# Designing a nanobody against a head-to-tail stopper

The target is the head-to-tail stopper from Micrococcales, possibly a single domain of it: MSDELADFYVHTVTVETHQGTNGYGADVLEAPHILTPPDTGCFVERKRRLVRDKAGEQVVSETTVYTYRDAEPLFTVDSVVTIDGVASRVLTVAVSDSGGLELPDHIAVYLT

The starting nanobody, numbered sequentially along its chain rather than by an antibody scheme: QVQLQESGGGLVQPGGSLRLSCAASGSIFSINTMGWYRQTPGNQRELVATILSDGHINYADSLKGRFTISRENAENTVYLQMNSLKPEDTAIYYCKYAALIDFDYVETYWGQGTQVTVSS

Every structure and every effect on binding described here is a computer prediction, not a measurement.

## 1. What happens with I to R at binder position 31 and D to L at position 104?

This variant ranks worse than the reference, the best design so far, which for now is the starting nanobody. In the reference, I31 in CDR1 rests against the target's F8 and F43, while D104 in CDR3 only grazes the target. The variant cannot be placed reliably. A long, charged arginine may suit that aromatic patch poorly, but either mutation could be responsible.

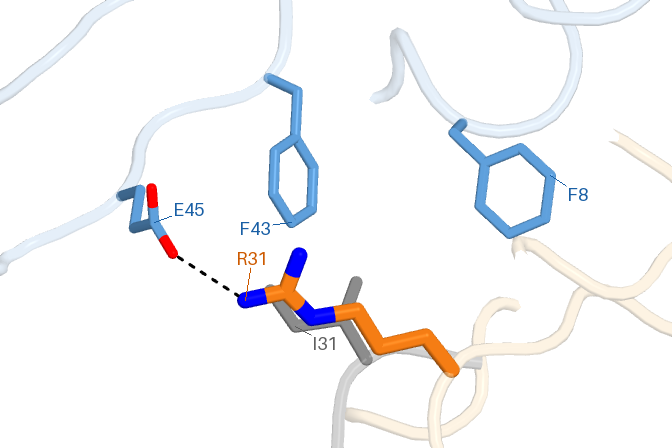
I to R at position 31 near target F8, F43 and E45, with the old side chain gray, the new one orange and target residues blue. Dashes in these pictures mark polar contacts in a single prediction; the text goes by what most predictions agree on, which may be fewer bonds.

## 2. How do T to Y at position 33 and D to M at position 104 fare?

Predicted binding is essentially unchanged, and the reference stays. Y33 in CDR1 keeps threonine's contacts with target D7 and F8 and adds a hydrogen bond to D7, while M104 reaches target H106. However, binder K96 loses its salt bridge to D7, and binder F103 leaves target L5 and Y9. Gains and losses may cancel.

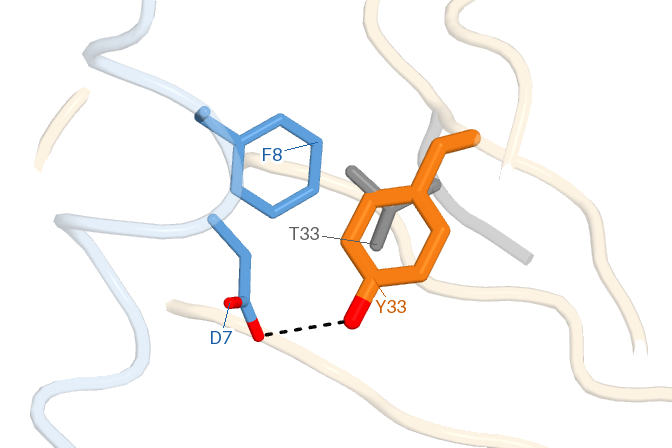
T to Y at position 33, with target D7 and F8.

## 3. What comes of I to T at position 31 and L to I at position 100?

The variant ranks about level with the reference and is not kept. The smaller T31 still touches target F43 but gives up F8. In CDR3, I100 keeps leucine's contact with F8 and adds F43, and framework Y37 gains a hydrogen bond to target D7. The aromatic pair stays covered, which may be why little changes.

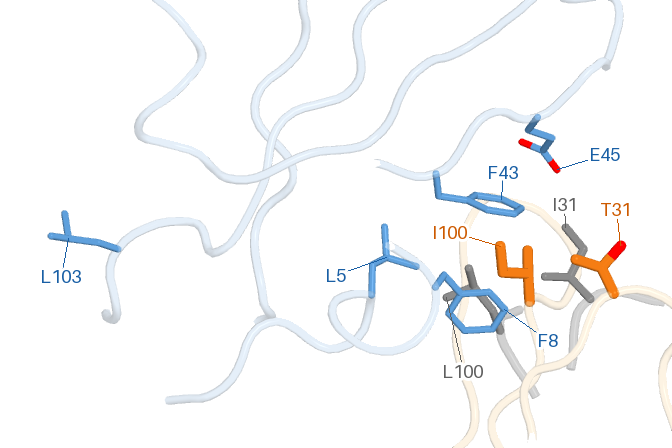
L to I at position 100 and I to T at position 31, with target L5, F8 and F43.

## 4. What about A to T at position 98 and D to N at position 102?

The modelled interface is neither better nor worse, so both CDR3 mutations are left behind. A98 only brushes target F8, whereas T98 lies against it and hydrogen-bonds to target D7. D102 is marginally in touch with target K47, and N102 has no lasting partner. An extra hydrogen bond does not guarantee a gain.

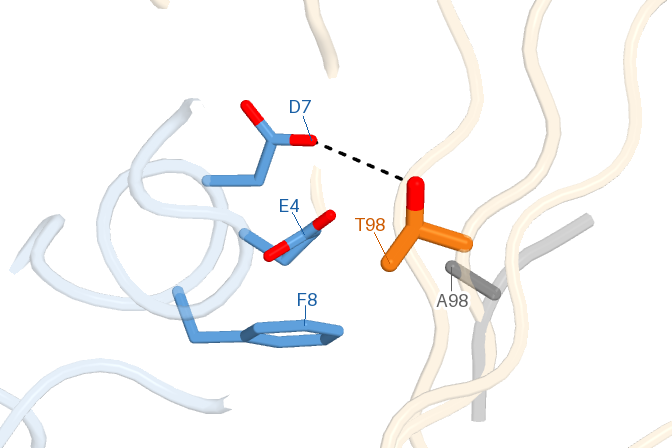
A to T at position 98, with target E4, D7 and F8.

## 5. What follows from D to W at position 54 and Y to K at position 105?

The pair is predicted to impair binding, and no dependable complex emerges. In the reference, D54 in CDR2 hydrogen-bonds to target H11, and Y105 in CDR3 skims target L103. Replacing a small hydrogen-bond acceptor with a bulky ring system is a plausible cause, though the lysine's part is unknown.

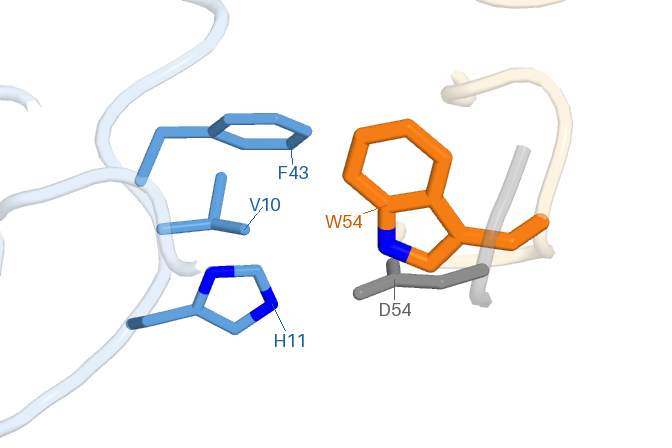
D to W at position 54, with target V10, H11 and F43.

## 6. What does L to W at position 52 do?

The modelled interface deteriorates. L52 in CDR2 fits against target F8 and V10, and with tryptophan there the nanobody's placement becomes uncertain. Both side chains are hydrophobic, so size or shape is the likely problem.

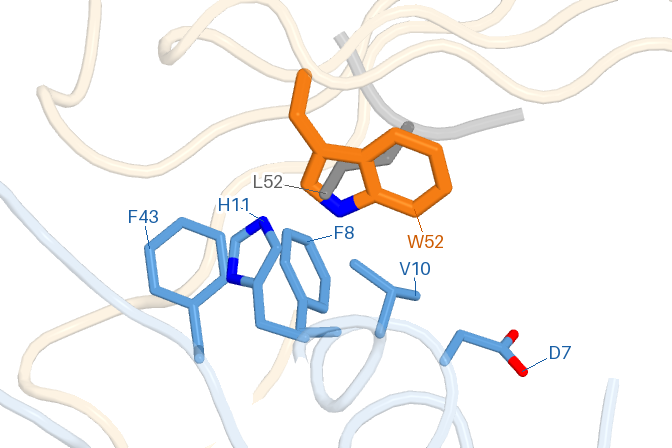
L to W at position 52, with target F8, V10 and F43.

## 7. How do A to V at position 99 and F to Y at position 103 compare with the reference?

They rank about the same and are not adopted. In CDR3, V99 is as peripheral to target F8 as alanine is. Binder F103 sits among target L5, Y9, F43, Y66 and H106. Tyrosine keeps F43 and Y66, hydrogen-bonds to E45 and makes a backbone hydrogen bond with Y9, while binder D104 takes up the H106 contact. This looks like an even trade of packing for polar bonds.

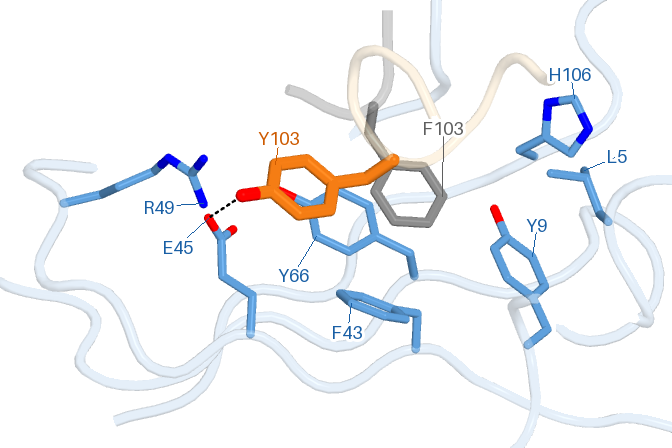
F to Y at position 103, with target Y9, F43, E45 and Y66.

## 8. What happens with I to T at position 31 and F to M at position 103?

Predicted binding is improved, and this variant becomes the reference. T31 touches target F8 and F43, as isoleucine does. M103 keeps target L5, Y66 and H106 but releases Y9 and F43, and binder Y37 gains a hydrogen bond to target D7. Flexible methionine may settle more easily than a rigid ring. T31 and the Y37 bond also appear in variant 3 without benefit, which hints at methionine, but it is not tested alone.

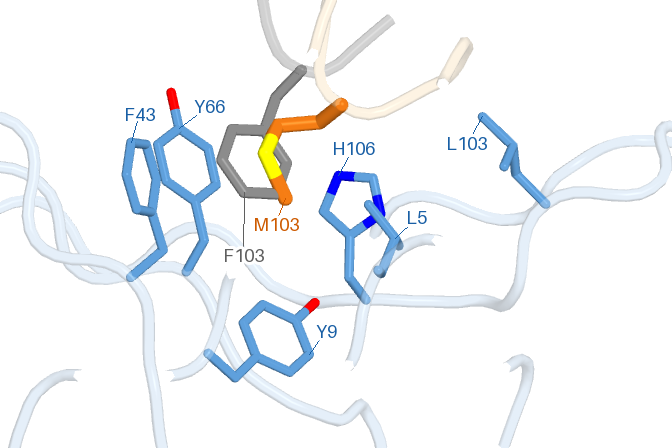
F to M at position 103, with target L5, Y66 and H106.

## 9. What is the effect of N to D at position 58?

The mutation is predicted to destabilize the complex and is dropped. N58 in CDR2 makes glancing contact with target P37 and P38, while D58 holds no consistent contact. The shapes are nearly identical, so charge is the likely cause: the target's acidic D7 and D39 lie in this region.

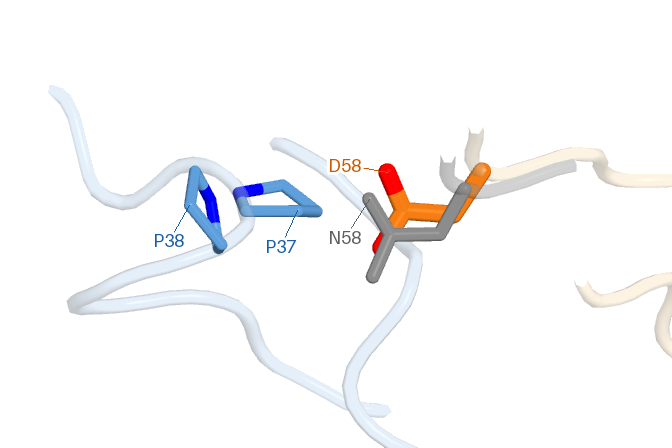
N to D at position 58, with target P37 and P38.

## 10. What comes of L to F at position 100 and V to I at position 106?

The modelled interface improves, and both CDR3 mutations enter the reference. Leucine touches target F8 and F43, while F100 also reaches L5, E45 and Y66. I106 adds target L5 to valine's contacts with E4 and F8. The larger side chains probably fill this hydrophobic surface more completely.

Their neighbours adjust too. Binder T50 meets target D7, binder T31 leaves F8, and binder M103 trades L5 for target S96 and a backbone hydrogen bond with target H106.

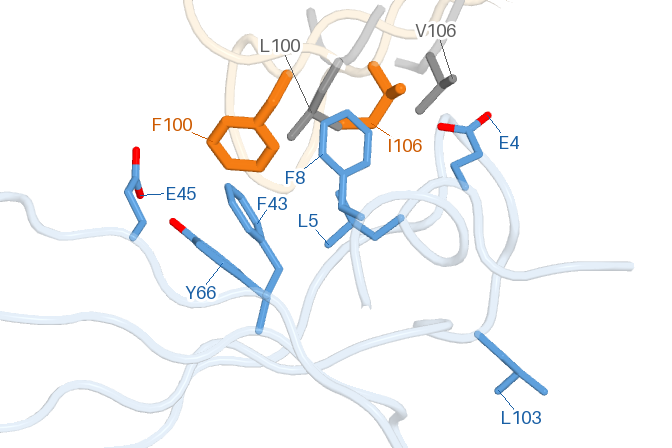
L to F at position 100 and V to I at position 106, with target E4, L5, F8, F43 and Y66.

## 11. What does T to A at position 50 do?

Predicted binding is sharply reduced, so threonine stays. T50 in CDR2 leans against target D7, while alanine makes no stable contact, and binder N58 also loses target P38. The drop is large for so small a change, suggesting that threonine helps seat this side of the nanobody.

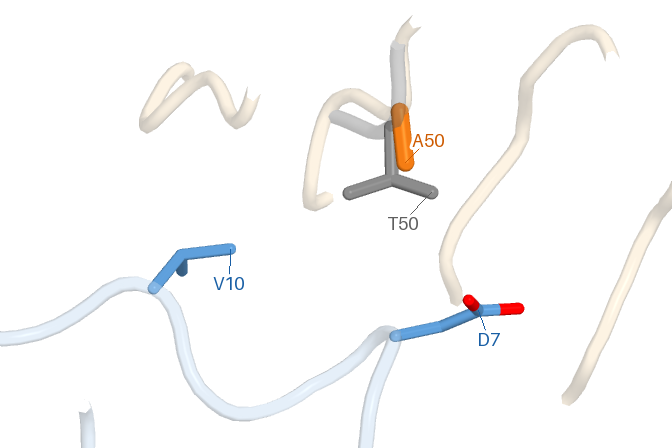
T to A at position 50, with target D7 and V10.

## 12. How do N to R at position 58 and A to S at position 99 fare?

The variant ranks worse than the reference. R58 exchanges asparagine's contact with target P38 for a salt bridge to D7 and a hydrogen bond to the backbone of A6. S99 stays at the fringe of target F8, and binder M103 loses target S96. The new bonds look favorable, so the contacts do not readily explain the result, and neither mutation can be singled out.

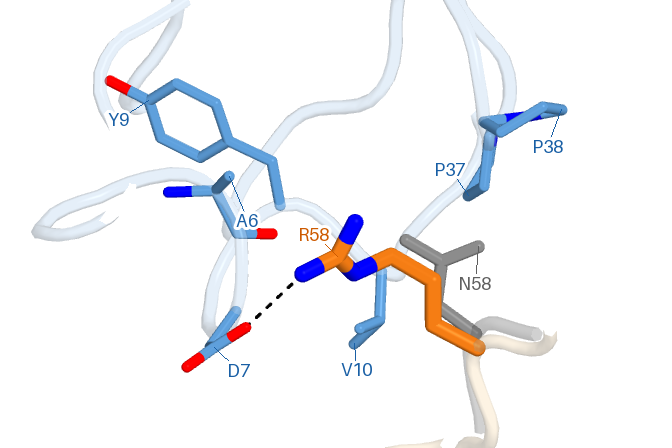
N to R at position 58, with target A6, D7 and P38.

## 13. What about N to K at position 58?

This mutation is predicted to stabilize the complex, and the reference now carries it. K58 keeps the contact with target P38, adds P37 and hydrogen-bonds to the backbone of A6. Binder M103 also gains target I107. Lysine's hydrocarbon stem can lie along the prolines while its amine reaches the backbone. Arginine makes that bond without the proline contacts, so positive charge alone may not be enough.

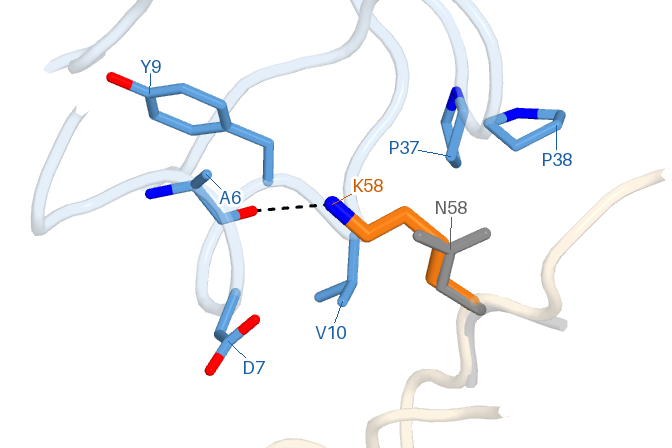
N to K at position 58, with target A6, P37 and P38.

## 14. What follows from F to L at position 100?

Restoring leucine is predicted to impair binding, so F100 remains. L100 keeps target F8 and F43 but not L5 or Y66. Binder M103 picks up L5, while binder Y37, T50 and K96 all lose their packing against target D7. This reversal isolates the phenylalanine's value and suggests that it also steadies contacts beyond its own.

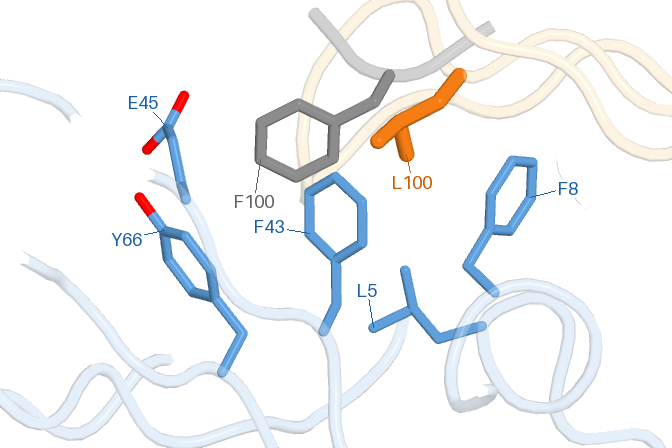
F to L at position 100, with target L5, F8, F43 and Y66.

## 15. What happens with T to N at position 33 and L to F at position 52?

The modelled interface deteriorates badly, and the binding arrangement is no longer well defined. In the reference, T33 lies against target D7 and F8, and L52 against F8, V10 and F43. The poor result with tryptophan suggests that position 52 has little room for a ring, though asparagine may contribute.

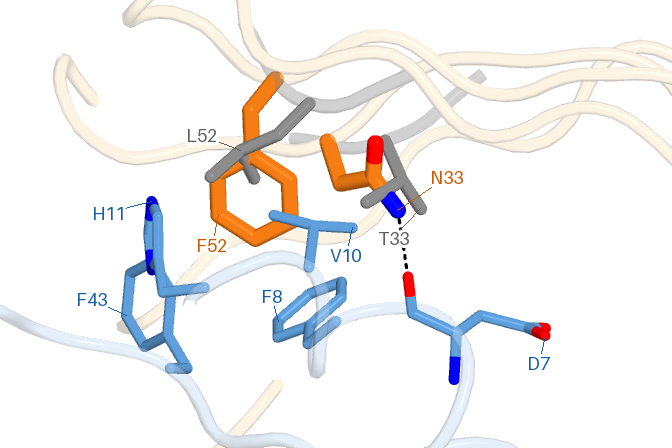
L to F at position 52 and T to N at position 33, with target D7, F8, V10 and F43.

## 16. What is the effect of L to Q at position 52 and Y to F at position 59?

Together they rank far worse. Q52 retains leucine's contacts with target F8, V10 and F43 and adds a hydrogen bond to the F8 backbone. F59 in CDR2, like tyrosine, hardly reaches target P38, and binder M103 loses target I107. Burying a polar amide among hydrophobic residues may cost more than the bond repays, although position 59 could share the blame.

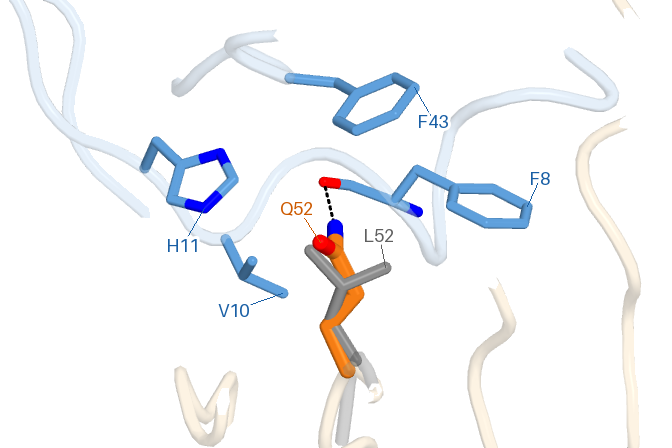
L to Q at position 52, with target F8, V10 and F43.

## 17. How do T to M at position 31 and H to W at position 56 compare with the reference?

Predicted binding is greatly reduced, with no trustworthy placement of the nanobody. In the reference, T31 touches target F43, and H56 in CDR2 nestles against target V10 and H11. Both replacements are larger, so crowding at either site is plausible.

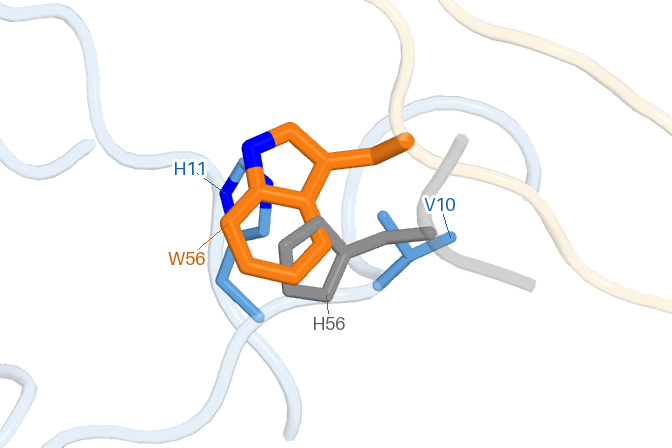
H to W at position 56, with target V10 and H11.

## 18. What does I to A at position 57 do?

Predicted binding is about unchanged, and isoleucine is retained. Either side chain at this CDR2 position only grazes target V10. Binder K58 shifts from target P38 to V10 and gains a hydrogen bond to the Y9 backbone, while binder M103 loses target I107. Position 57 itself appears to contribute little.

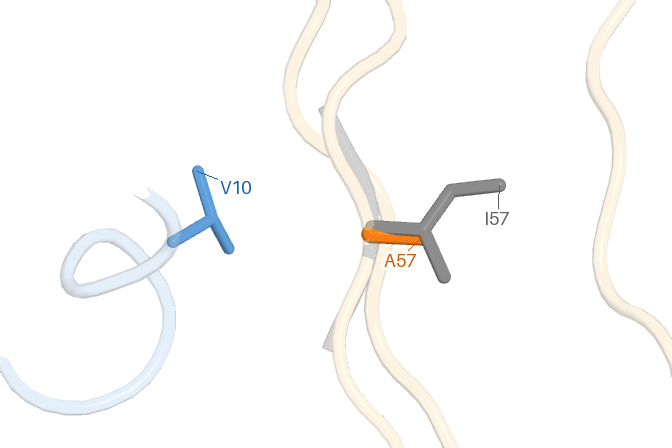
I to A at position 57, with target V10.

## 19. What comes of I to K at position 106?

The mutation is predicted to destabilize the complex and is not kept. Binder I106 covers target E4, L5 and F8. Lysine keeps only E4, adding a hydrogen bond to its backbone. Binder M103 gains target A94, but binder T50 loses D7. Hydrophobic cover of L5 and F8 seems to matter more than a positive charge beside the glutamate.

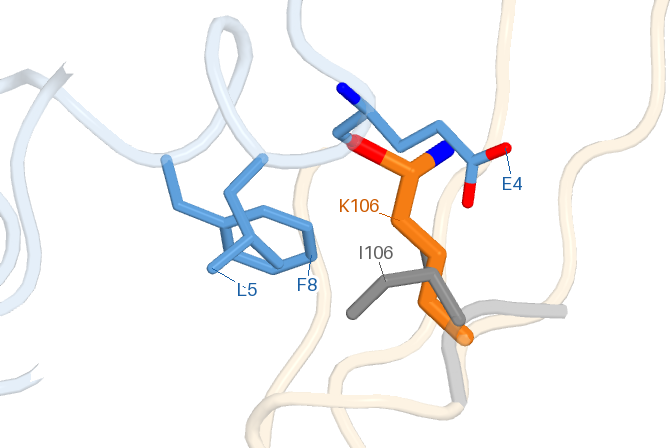
I to K at position 106, with target E4, L5 and F8.

## The final design and what this target favors

The best design overall is variant 13, which ranks far better than the start and has a confidently predicted interface. It carries I to T at position 31, N to K at position 58, L to F at position 100, F to M at position 103 and V to I at position 106.

Its sequence is: QVQLQESGGGLVQPGGSLRLSCAASGSIFSTNTMGWYRQTPGNQRELVATILSDGHIKYADSLKGRFTISRENAENTVYLQMNSLKPEDTAIYYCKYAAFIDMDYIETYWGQGTQVTVSS

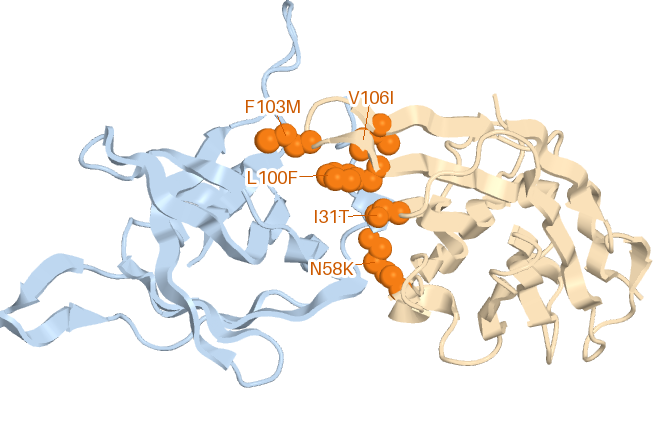
The whole final complex, with the target pale blue, the binder pale orange and side chains that differ from the start as orange spheres.

The predictions favor hydrophobic cover of target L5, F8, V10, F43 and Y66. On the binder, that means an aromatic ring at position 100, leucine at 52 and a branched aliphatic side chain at 106. Flexible methionine at 103 appears to suit the surface around target Y66 and H106, and threonine suffices at 31.

Target D7 is the polar anchor, surrounded by binder T33, Y37, T50 and K96, with T50 especially sensitive to trimming. Lysine is preferred at binder position 58, where it reaches the target's prolines and A6 backbone. Binder D54 and H56 beside target H11 seem worth keeping, although they are only changed alongside other mutations.

The predictions argue against aromatic bulk at binder position 52, alanine at 50, aspartate at 58 and lysine at 106. With less certainty, they also disfavor glutamine at 52, long side chains at 31 and tryptophan at 54 or 56. Across these variants, a new hydrogen bond or salt bridge tends not to help when existing packing is lost.